A surface that mixes greasy side chains with charged ones poses a chemical problem: a binder has to cover the hydrocarbon without stranding the charges away from water. The site considered here is such a surface, on an outer membrane lipoprotein BamD-like domain-containing protein from a Crocinitomicaceae bacterium. All structures and binding effects described here come from computation rather than measurement.

Target sequence: MRKFLLLGTVYFSLLVSCESEVNEMGLSCEDHADHIYALENDLAESGYPDEKIRLLLVSYANYANKCVGDTLVPEFLFRRADVLRGQGKIRQAIKEFKGIHDGYPNFNKKSTCAFLTAFLYETELNDDEMAEKLYLQVVELYPDSHEAEVASIALQFLGETPEELINRLQKHE

Starting binder sequence: MEEDDDDDDDDSIKEEILRLIEILIERNPEYGEALIELFEEALDDDDDDDDDKAIALLMYALFKVFSSGKVPPYIFLADDRR

Computed backbone of the complex, before any changes:
Amino acid sequence: MRKFLLLGTVYFSLLVSCESEVNEMGLSCEDHADHIYALENDLAESGYPDEKIRLLLVSYANYANKCVGDTLVPEFLFRRADVLRGQGKIRQAIKEFKGIHDGYPNFNKKSTCAFLTAFLYETELNDDEMAEKLYLQVVELYPDSHEAEVASIALQFLGETPEELINRLQKHE
Amino acid sequence: MEEDDDDDDDDSIKEEILRLIEILIERNPEYGEALIELFEEALDDDDDDDDDKAIALLMYALFKVFSSGKVPPYIFLADDRR
Repeated sequence: MRKFLLLGTVYFSLLVSCESEVNEMGLSCEDHADHIYALENDLAESGYPDEKIRLLLVSYANYANKCVGDTLVPEFLFRRADVLRGQGKIRQAIKEFKGIHDGYPNFNKKSTCAFLTAFLYETELNDDEMAEKLYLQVVELYPDSHEAEVASIALQFLGETPEELINRLQKHE
Repeated sequence: MEEDDDDDDDDSIKEEILRLIEILIERNPEYGEALIELFEEALDDDDDDDDDKAIALLMYALFKVFSSGKVPPYIFLADDRR
């Protein structure tokens, strides 16, 4: 029961965290974007430790809340959704991909958001009925996109494993 | 005046596939090596129609590999690290 005398340590750690958030919010949008790129590179070099993932997720959200209207906002929200997917937070990632799709009509990865929503229903939620409906929507909404081409393949081979798909590629040679 | 949008889309998907395979080679060499060989074969001396279906199937397979948990989970972060 000796851990309770660490109250001072806990307050010190919280104060350090607050100072870090204040520093980030004081950055210009350009400097904050550069900070995010540095966090991403450091995360990749250190093998994706959970504490650095958390800092990156917070930084994406802080950028989006501060730099409203900046063209990097939907890009960083997209990267945030992908990090959440990688953590297994699948329903949250879907919600955020849909939010980007609906909220940023000029985002160059809008069709990718729609595709990944369908893909996550198929592969992570095992909901082939919802995935089929959503893949059809990708084809209908974005008929000239490469996402629509991939969605058409997904509709044809719905539920197949990576190994089964690689087998098809090897036979196609 | 307007330019060739069709050429940009085709090159974009092939570049995206190559980037994903490069991540995969670094993170899971067995899948990465298998898929880079298939990608290079799909690009060599092919008809356009067969090429498009093979490229789309390869992309779908790549997404399935990344989602299977045998690969680092953060696919799109590496795309912009240059």

The binder is an 82-residue minibinder. Its third helix lies along the target's Phe119, Val150, Ile153 and Leu165, its second helix meets the target's Ile166 and Leu169, and its C-terminal loop reaches the target's Asp82 and Val83. Each candidate carries one mutation in the binder and is compared with the reference, the best design so far.

If the binder undergoes Leu77Lys, its complex with the target is predicted to form less readily. Leu77, in the C-terminal loop, rests against the target's Glu40 and Val83. Lysine might seem a natural partner for the glutamate, but it finds no lasting contact, so it probably gives up a hydrophobic fit for nothing in return.

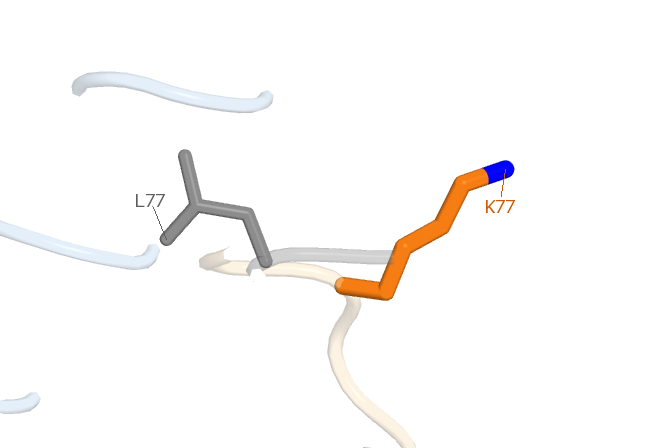
Leu77Lys, with the old binder overlaid on the new pose and no target residue near enough to draw; close-ups show the old side chain in gray, the new in orange and target residues in blue. Here and below, any dashes link polar atoms that lie close in one sampled model; the discussion ignores those that don't recur across predictions.

In terms of binding the target, Ala34Ile is expected to make the binder superior to the reference. Ala34, in the second helix, has no regular contact with the target, whereas isoleucine just reaches the target's Ile166 and Gln170. The larger hydrophobic group plausibly extends the edge of the interface, though the contact is light. This candidate becomes the reference.

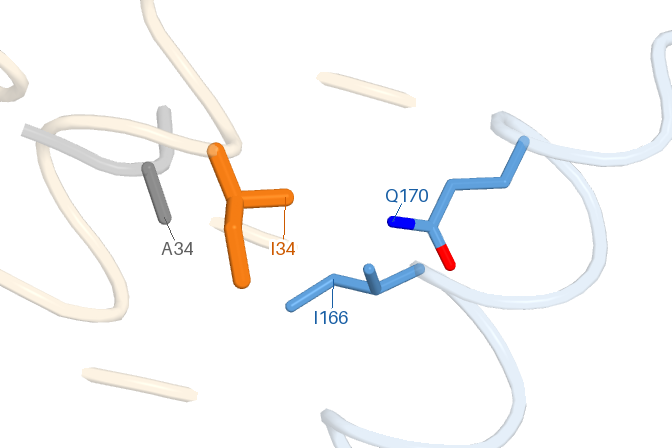
Ala34Ile beside the target's Ile166 and Gln170.

The Ala78Phe variant is modelled to bind the target about as well as the reference. Neither side chain at this loop position engages the target consistently. Nearby, the binder's Phe76 loses its packing against the target's Phe78, Asp82 and Leu116, at no evident net cost. Ala78 stays.

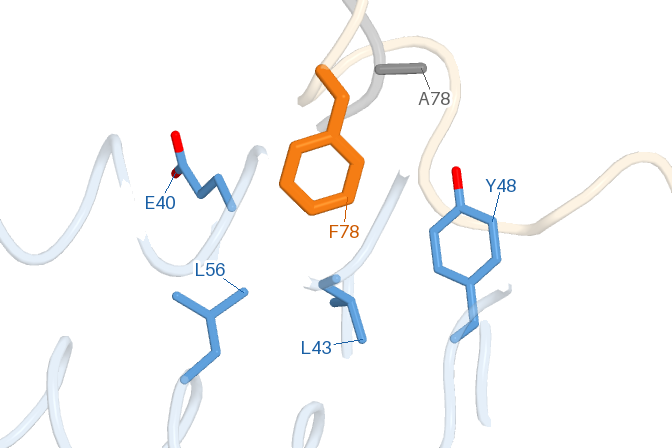
Ala78Phe with the target's Glu40, Leu43, Tyr48 and Leu56.

With the reference as the baseline, Leu35Lys sharply lowers predicted affinity. Leu35, in the second helix, leans on the target's Ile166, while lysine only grazes the target's Gln170. The binder settles differently, losing contacts from its Leu38 and Pro73 and making others. A charged group probably suits this hydrophobic junction poorly.

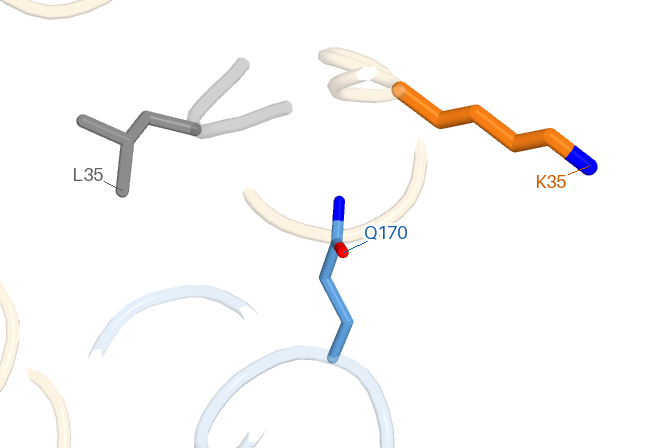
Leu35Lys near the target's Gln170, with the old binder overlaid on the new pose.

For Tyr74Pro, computed affinity is similar to that of the reference. Tyr74, in the loop, spans the target's Tyr48, Ile53, Val83 and Gly86. Proline keeps Tyr48 and Val83 and adds Asp82, although the binder's Pro73 loses its backbone hydrogen bond to the target's Arg85. A compact ring apparently serves as well, and the reference is unchanged.

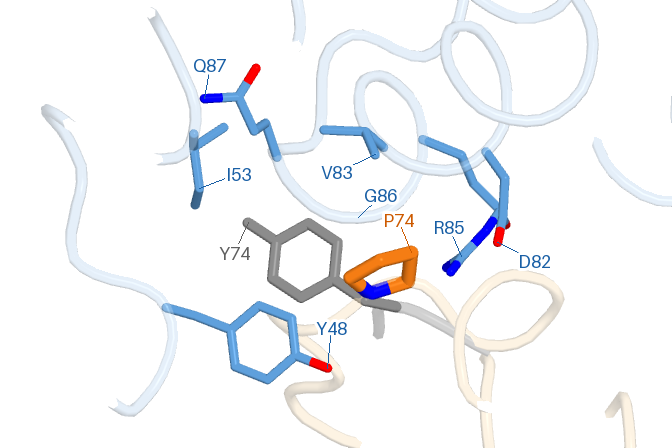
Tyr74Pro among target residues including Tyr48, Ile53, Asp82, Val83 and Gly86.

The predicted verdict on Ala78Arg is essentially unchanged binding. Arginine reaches further from the loop than alanine, but only brushes the target's Glu40 and Asn41 and forms no salt bridge. Since phenylalanine is also neutral here, this side chain seems to matter little, and alanine remains.

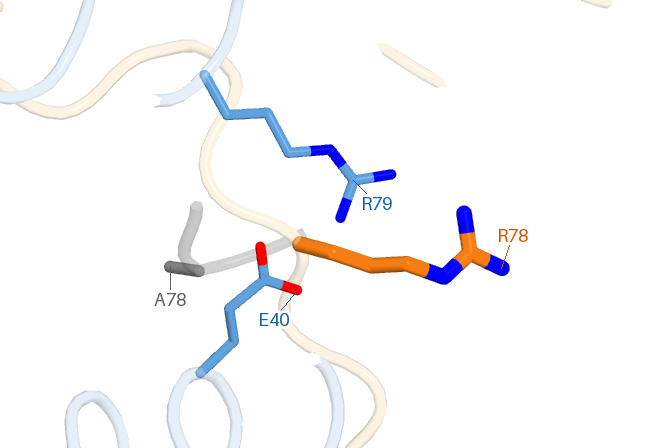
Ala78Arg near the target's Glu40 and Arg79, with the old binder overlaid on the new pose.

If the binder undergoes Leu35Val, the complex is expected to form less readily. Valine is hydrophobic but shorter than leucine, and the contact with the target's Ile166 becomes faint. Elsewhere, the binder's Lys64 leaves the target's Leu165, and its Pro73 changes partners. Together with the lysine result, this suggests that position 35 needs both nonpolar character and reach.

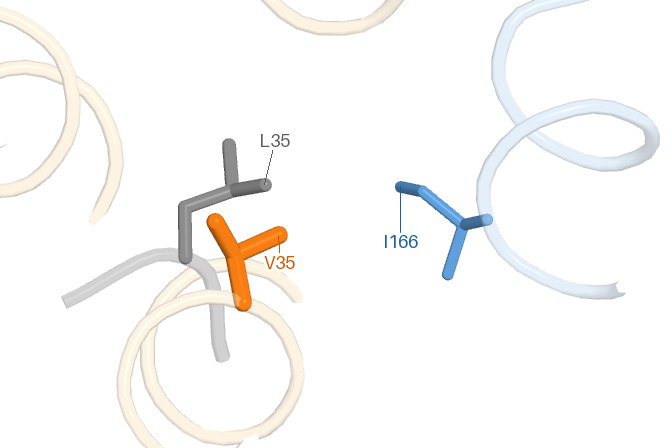
Leu35Val beside the target's Ile166.

Lys64Tyr makes the binder far inferior to the reference in modelled binding. Lys64, in the third helix, lays its hydrocarbon stem against the target's Phe119, Thr123, Pro162 and Leu165. It also forms a salt bridge with the target's Glu122 and a hydrogen bond to the backbone of Glu160. With tyrosine, no dependable bound arrangement emerges, perhaps because a neutral, rigid ring cannot replace a flexible chain with a positive tip.

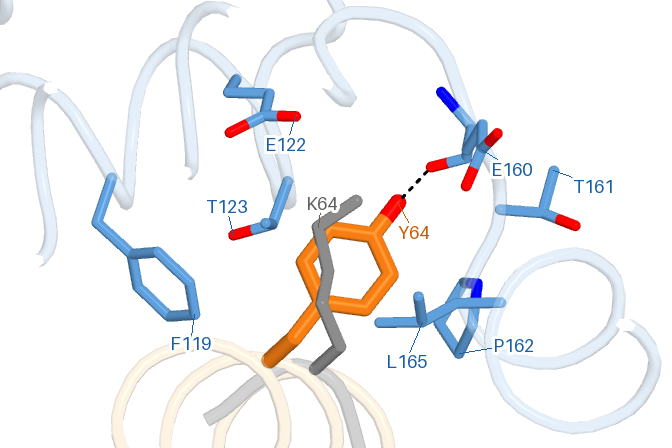
Lys64Tyr with target residues including Phe119, Glu122, Glu160, Pro162 and Leu165.

The Ile13Leu variant is predicted to bind about as well as the reference. Both isomers sit against the target's His146 from the first helix, so the swap changes little locally. A distant salt bridge appears between the binder's Asp79 and the target's Lys109 without a clear benefit. Ile13 is retained.

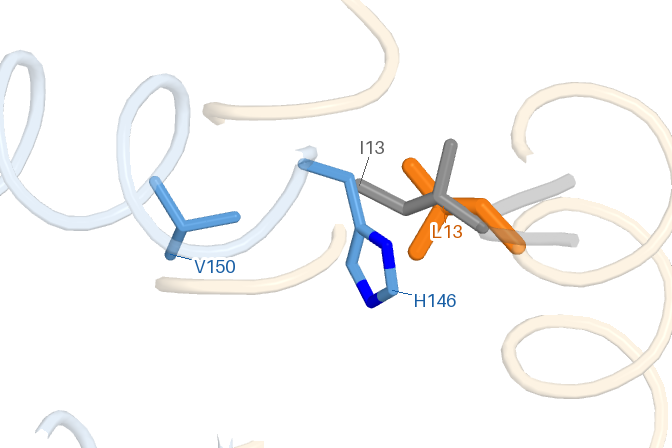
Ile13Leu beside the target's His146 and Val150.

Relative to the reference, Pro73Leu lowers computed affinity. Pro73, in the loop, touches the target's Gly86 and accepts a backbone hydrogen bond from Arg85. Leucine instead bonds through its backbone to the target's Asp82 and lies against Asp82 and Arg85. The binder repositions, and its Tyr74 and Phe76 lose some of their contacts, so the new interactions may not repay the rearrangement.

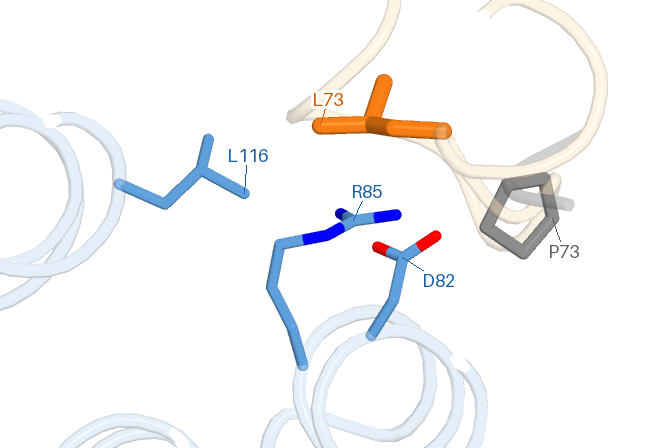
Pro73Leu with the target's Asp82, Arg85 and Leu116, the old binder overlaid on the new pose.

For Pro73Lys, predicted affinity is similar to the reference's. Lysine preserves both the backbone hydrogen bond to the target's Arg85 and the contact with Gly86. The proline ring therefore seems dispensable, and the difference from leucine may lie in whether the loop keeps its seat. Pro73 stays.

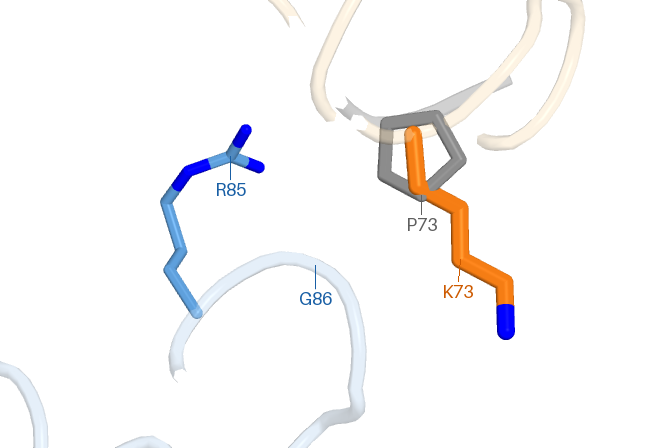
Pro73Lys beside the target's Arg85 and Gly86.

The modelled verdict on Tyr31Gly is reduced binding. Tyr31, in the second helix, hydrogen-bonds to the target's Glu163 and rests against Ile166, serving a polar and a nonpolar neighbour at once. Glycine does neither, and its flexibility may also loosen the helix.

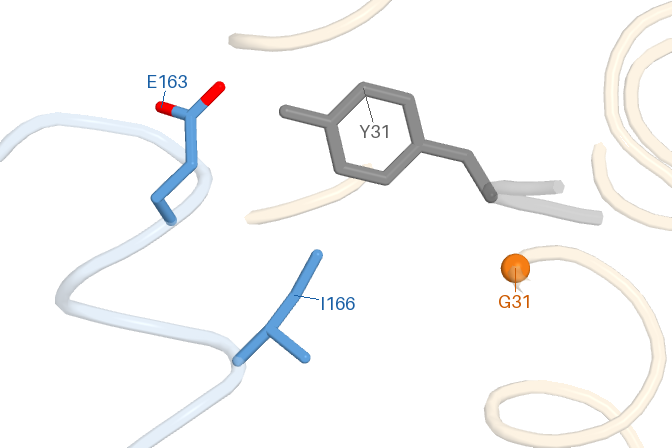
Tyr31Gly with the target's Glu163 and Ile166.

If the binder undergoes Ser67Pro, the complex is predicted to form far less readily. Ser67, late in the third helix, touches the target's Phe119, and proline loses that contact. The binder also moves, with its Leu38, Leu57 and Leu58 each giving up packing while Ile34 and Val65 gain some. Proline lacks the amide hydrogen that a helix uses, so backbone distortion is a likely cause.

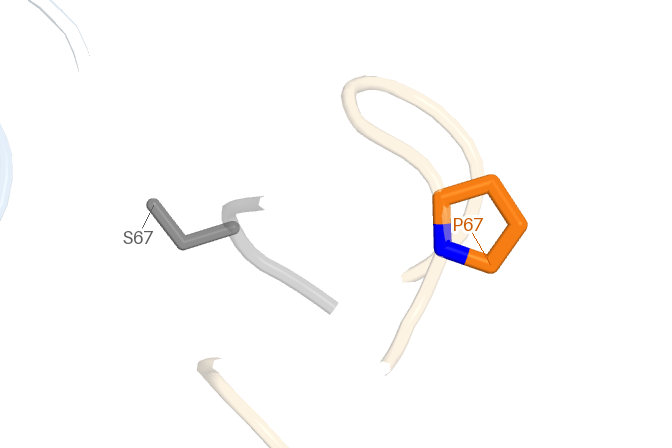
Ser67Pro, with the old binder overlaid on the new pose and no target residue near enough to draw.

In terms of binding, Ala56Tyr is expected to make the binder superior to the reference. Ala56, early in the third helix, meets the target's Glu149 and Val150. Tyrosine keeps both and extends to the target's His146, adding packing and a hydrogen bond, while the binder's Asp9 gains a backbone hydrogen bond to the same histidine. A long ring with a polar tip appears to suit this partly polar patch. The candidate becomes the reference, carrying Ile34 and Tyr56.

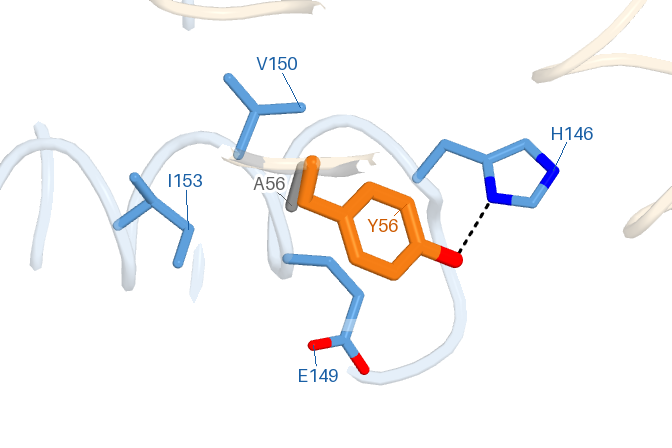
Ala56Tyr with the target's His146, Glu149, Val150 and Ile153.

The Val65Thr variant is computed to bind much worse. Both side chains, in the third helix, only skim the target's Pro162, so the direct contact does not explain the drop. Elsewhere, the binder's Tyr31 loses its hydrogen bond to the target's Glu163, Lys64 and Tyr74 lose some packing, and the binder's Asp80 approaches the like-charged Glu75 of the target. Replacing a methyl group with a hydroxyl may unsettle the binder's own packing.

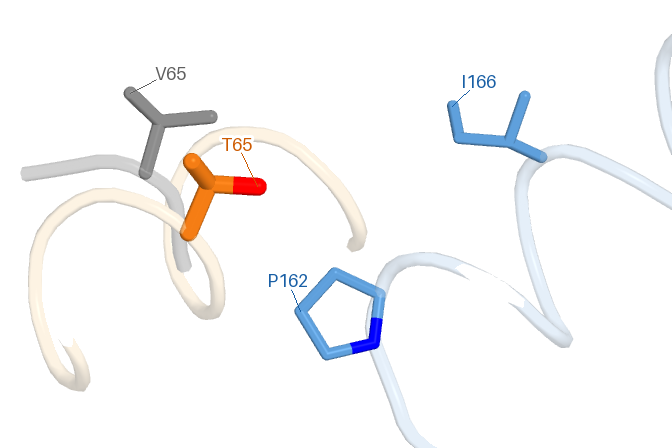
Val65Thr near the target's Pro162 and Ile166.

Against the reference, Tyr56Leu lowers predicted affinity. Leucine keeps the target's Glu149 and picks up Ile153, but loses Val150 and all contact with His146. The binder's Ser67 gains a hydrogen bond to the target's Glu124, while its Leu77 leaves the target's Val83. Hydrophobic bulk alone seems not to replace tyrosine's reach and hydroxyl.

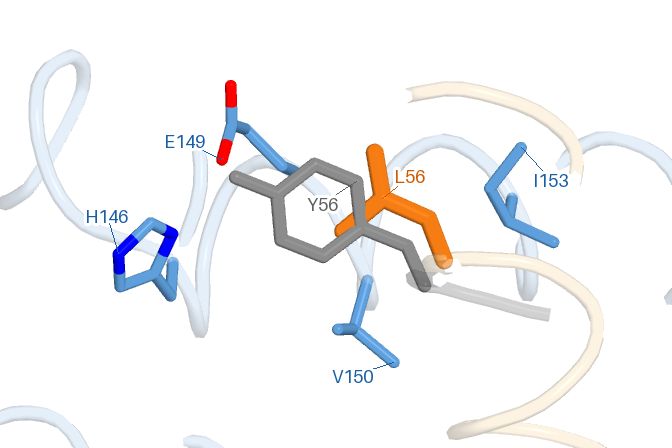
Tyr56Leu with the target's His146, Glu149, Val150 and Ile153.

For Lys64Ser, modelled affinity is far lower than the reference's. Serine has neither the stem that lies along the target's Phe119 and Leu165 nor the charge that pairs with Glu122, and the binder cannot be placed reliably. Since large and small replacements fare alike, lysine's combination of length and charge probably matters, though these candidates do not separate the two.

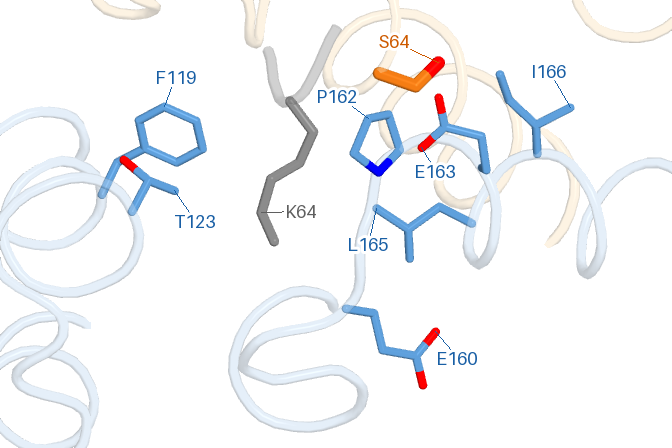
Lys64Ser, overlaid on the earlier design's pose, with target residues including Phe119, Thr123, Glu160, Pro162 and Leu165.

The predicted verdict on Met59Tyr is improved binding. Both side chains, in the third helix, contact the target's Val150. With tyrosine, the binder's Phe63 also reaches the target's Leu116, and its Ala78 forms a backbone hydrogen bond to the target's Glu40. The stiffer ring may seat the helix better, although the local contact alone does not account for the gain. This candidate becomes the reference.

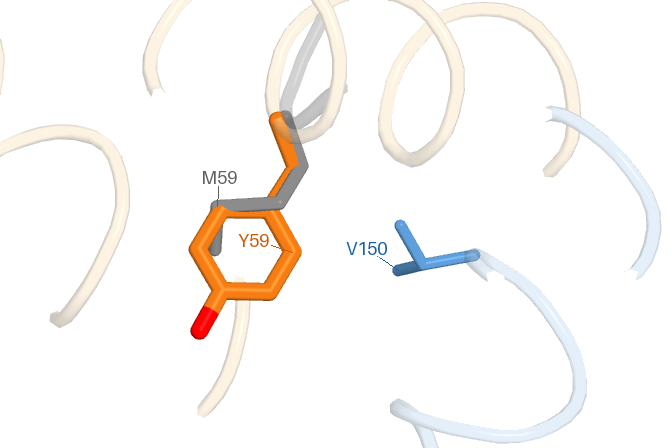
Met59Tyr beside the target's Val150.

The best design overall is thus Ala34Ile + Ala56Tyr + Met59Tyr. It is predicted to bind far better than the starting binder, with a confidently modelled interface.

Final binder sequence: MEEDDDDDDDDSIKEEILRLIEILIERNPEYGEILIELFEEALDDDDDDDDDKAIYLLYYALFKVFSSGKVPPYIFLADDRR

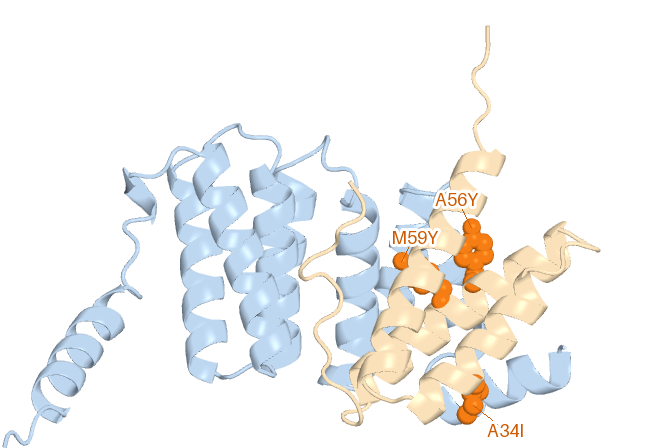
The whole final complex, with the target in pale blue, the binder in pale orange and the side chains that differ from the start as orange spheres.

For this target, the predictions favor a helix that covers hydrophobic surface while satisfying the polar groups beside it. On the binder's third helix, they favor lysine at 64 to pair with the target's Glu122, tyrosine at 56 to reach His146, tyrosine at 59 over Val150, and valine rather than threonine at 65. The binder's Leu57, Tyr60 and Phe63 also make broad contact, though no candidate tests them. On the second helix, the target's Ile166 is best served by Tyr31, Ile34 and Leu35, with the tyrosine also bonding to Glu163.

In the binder's loop, the predictions prefer leucine to lysine at 77, while positions 74 and 78 tolerate the replacements tried. They argue against removing Lys64 or the ring at 31, shortening or charging position 35, placing proline at 67, and using leucine at 56 or 73. Added bulk is favored at the rim of the helical interface, where it can reach target surface without displacing the contacts already there.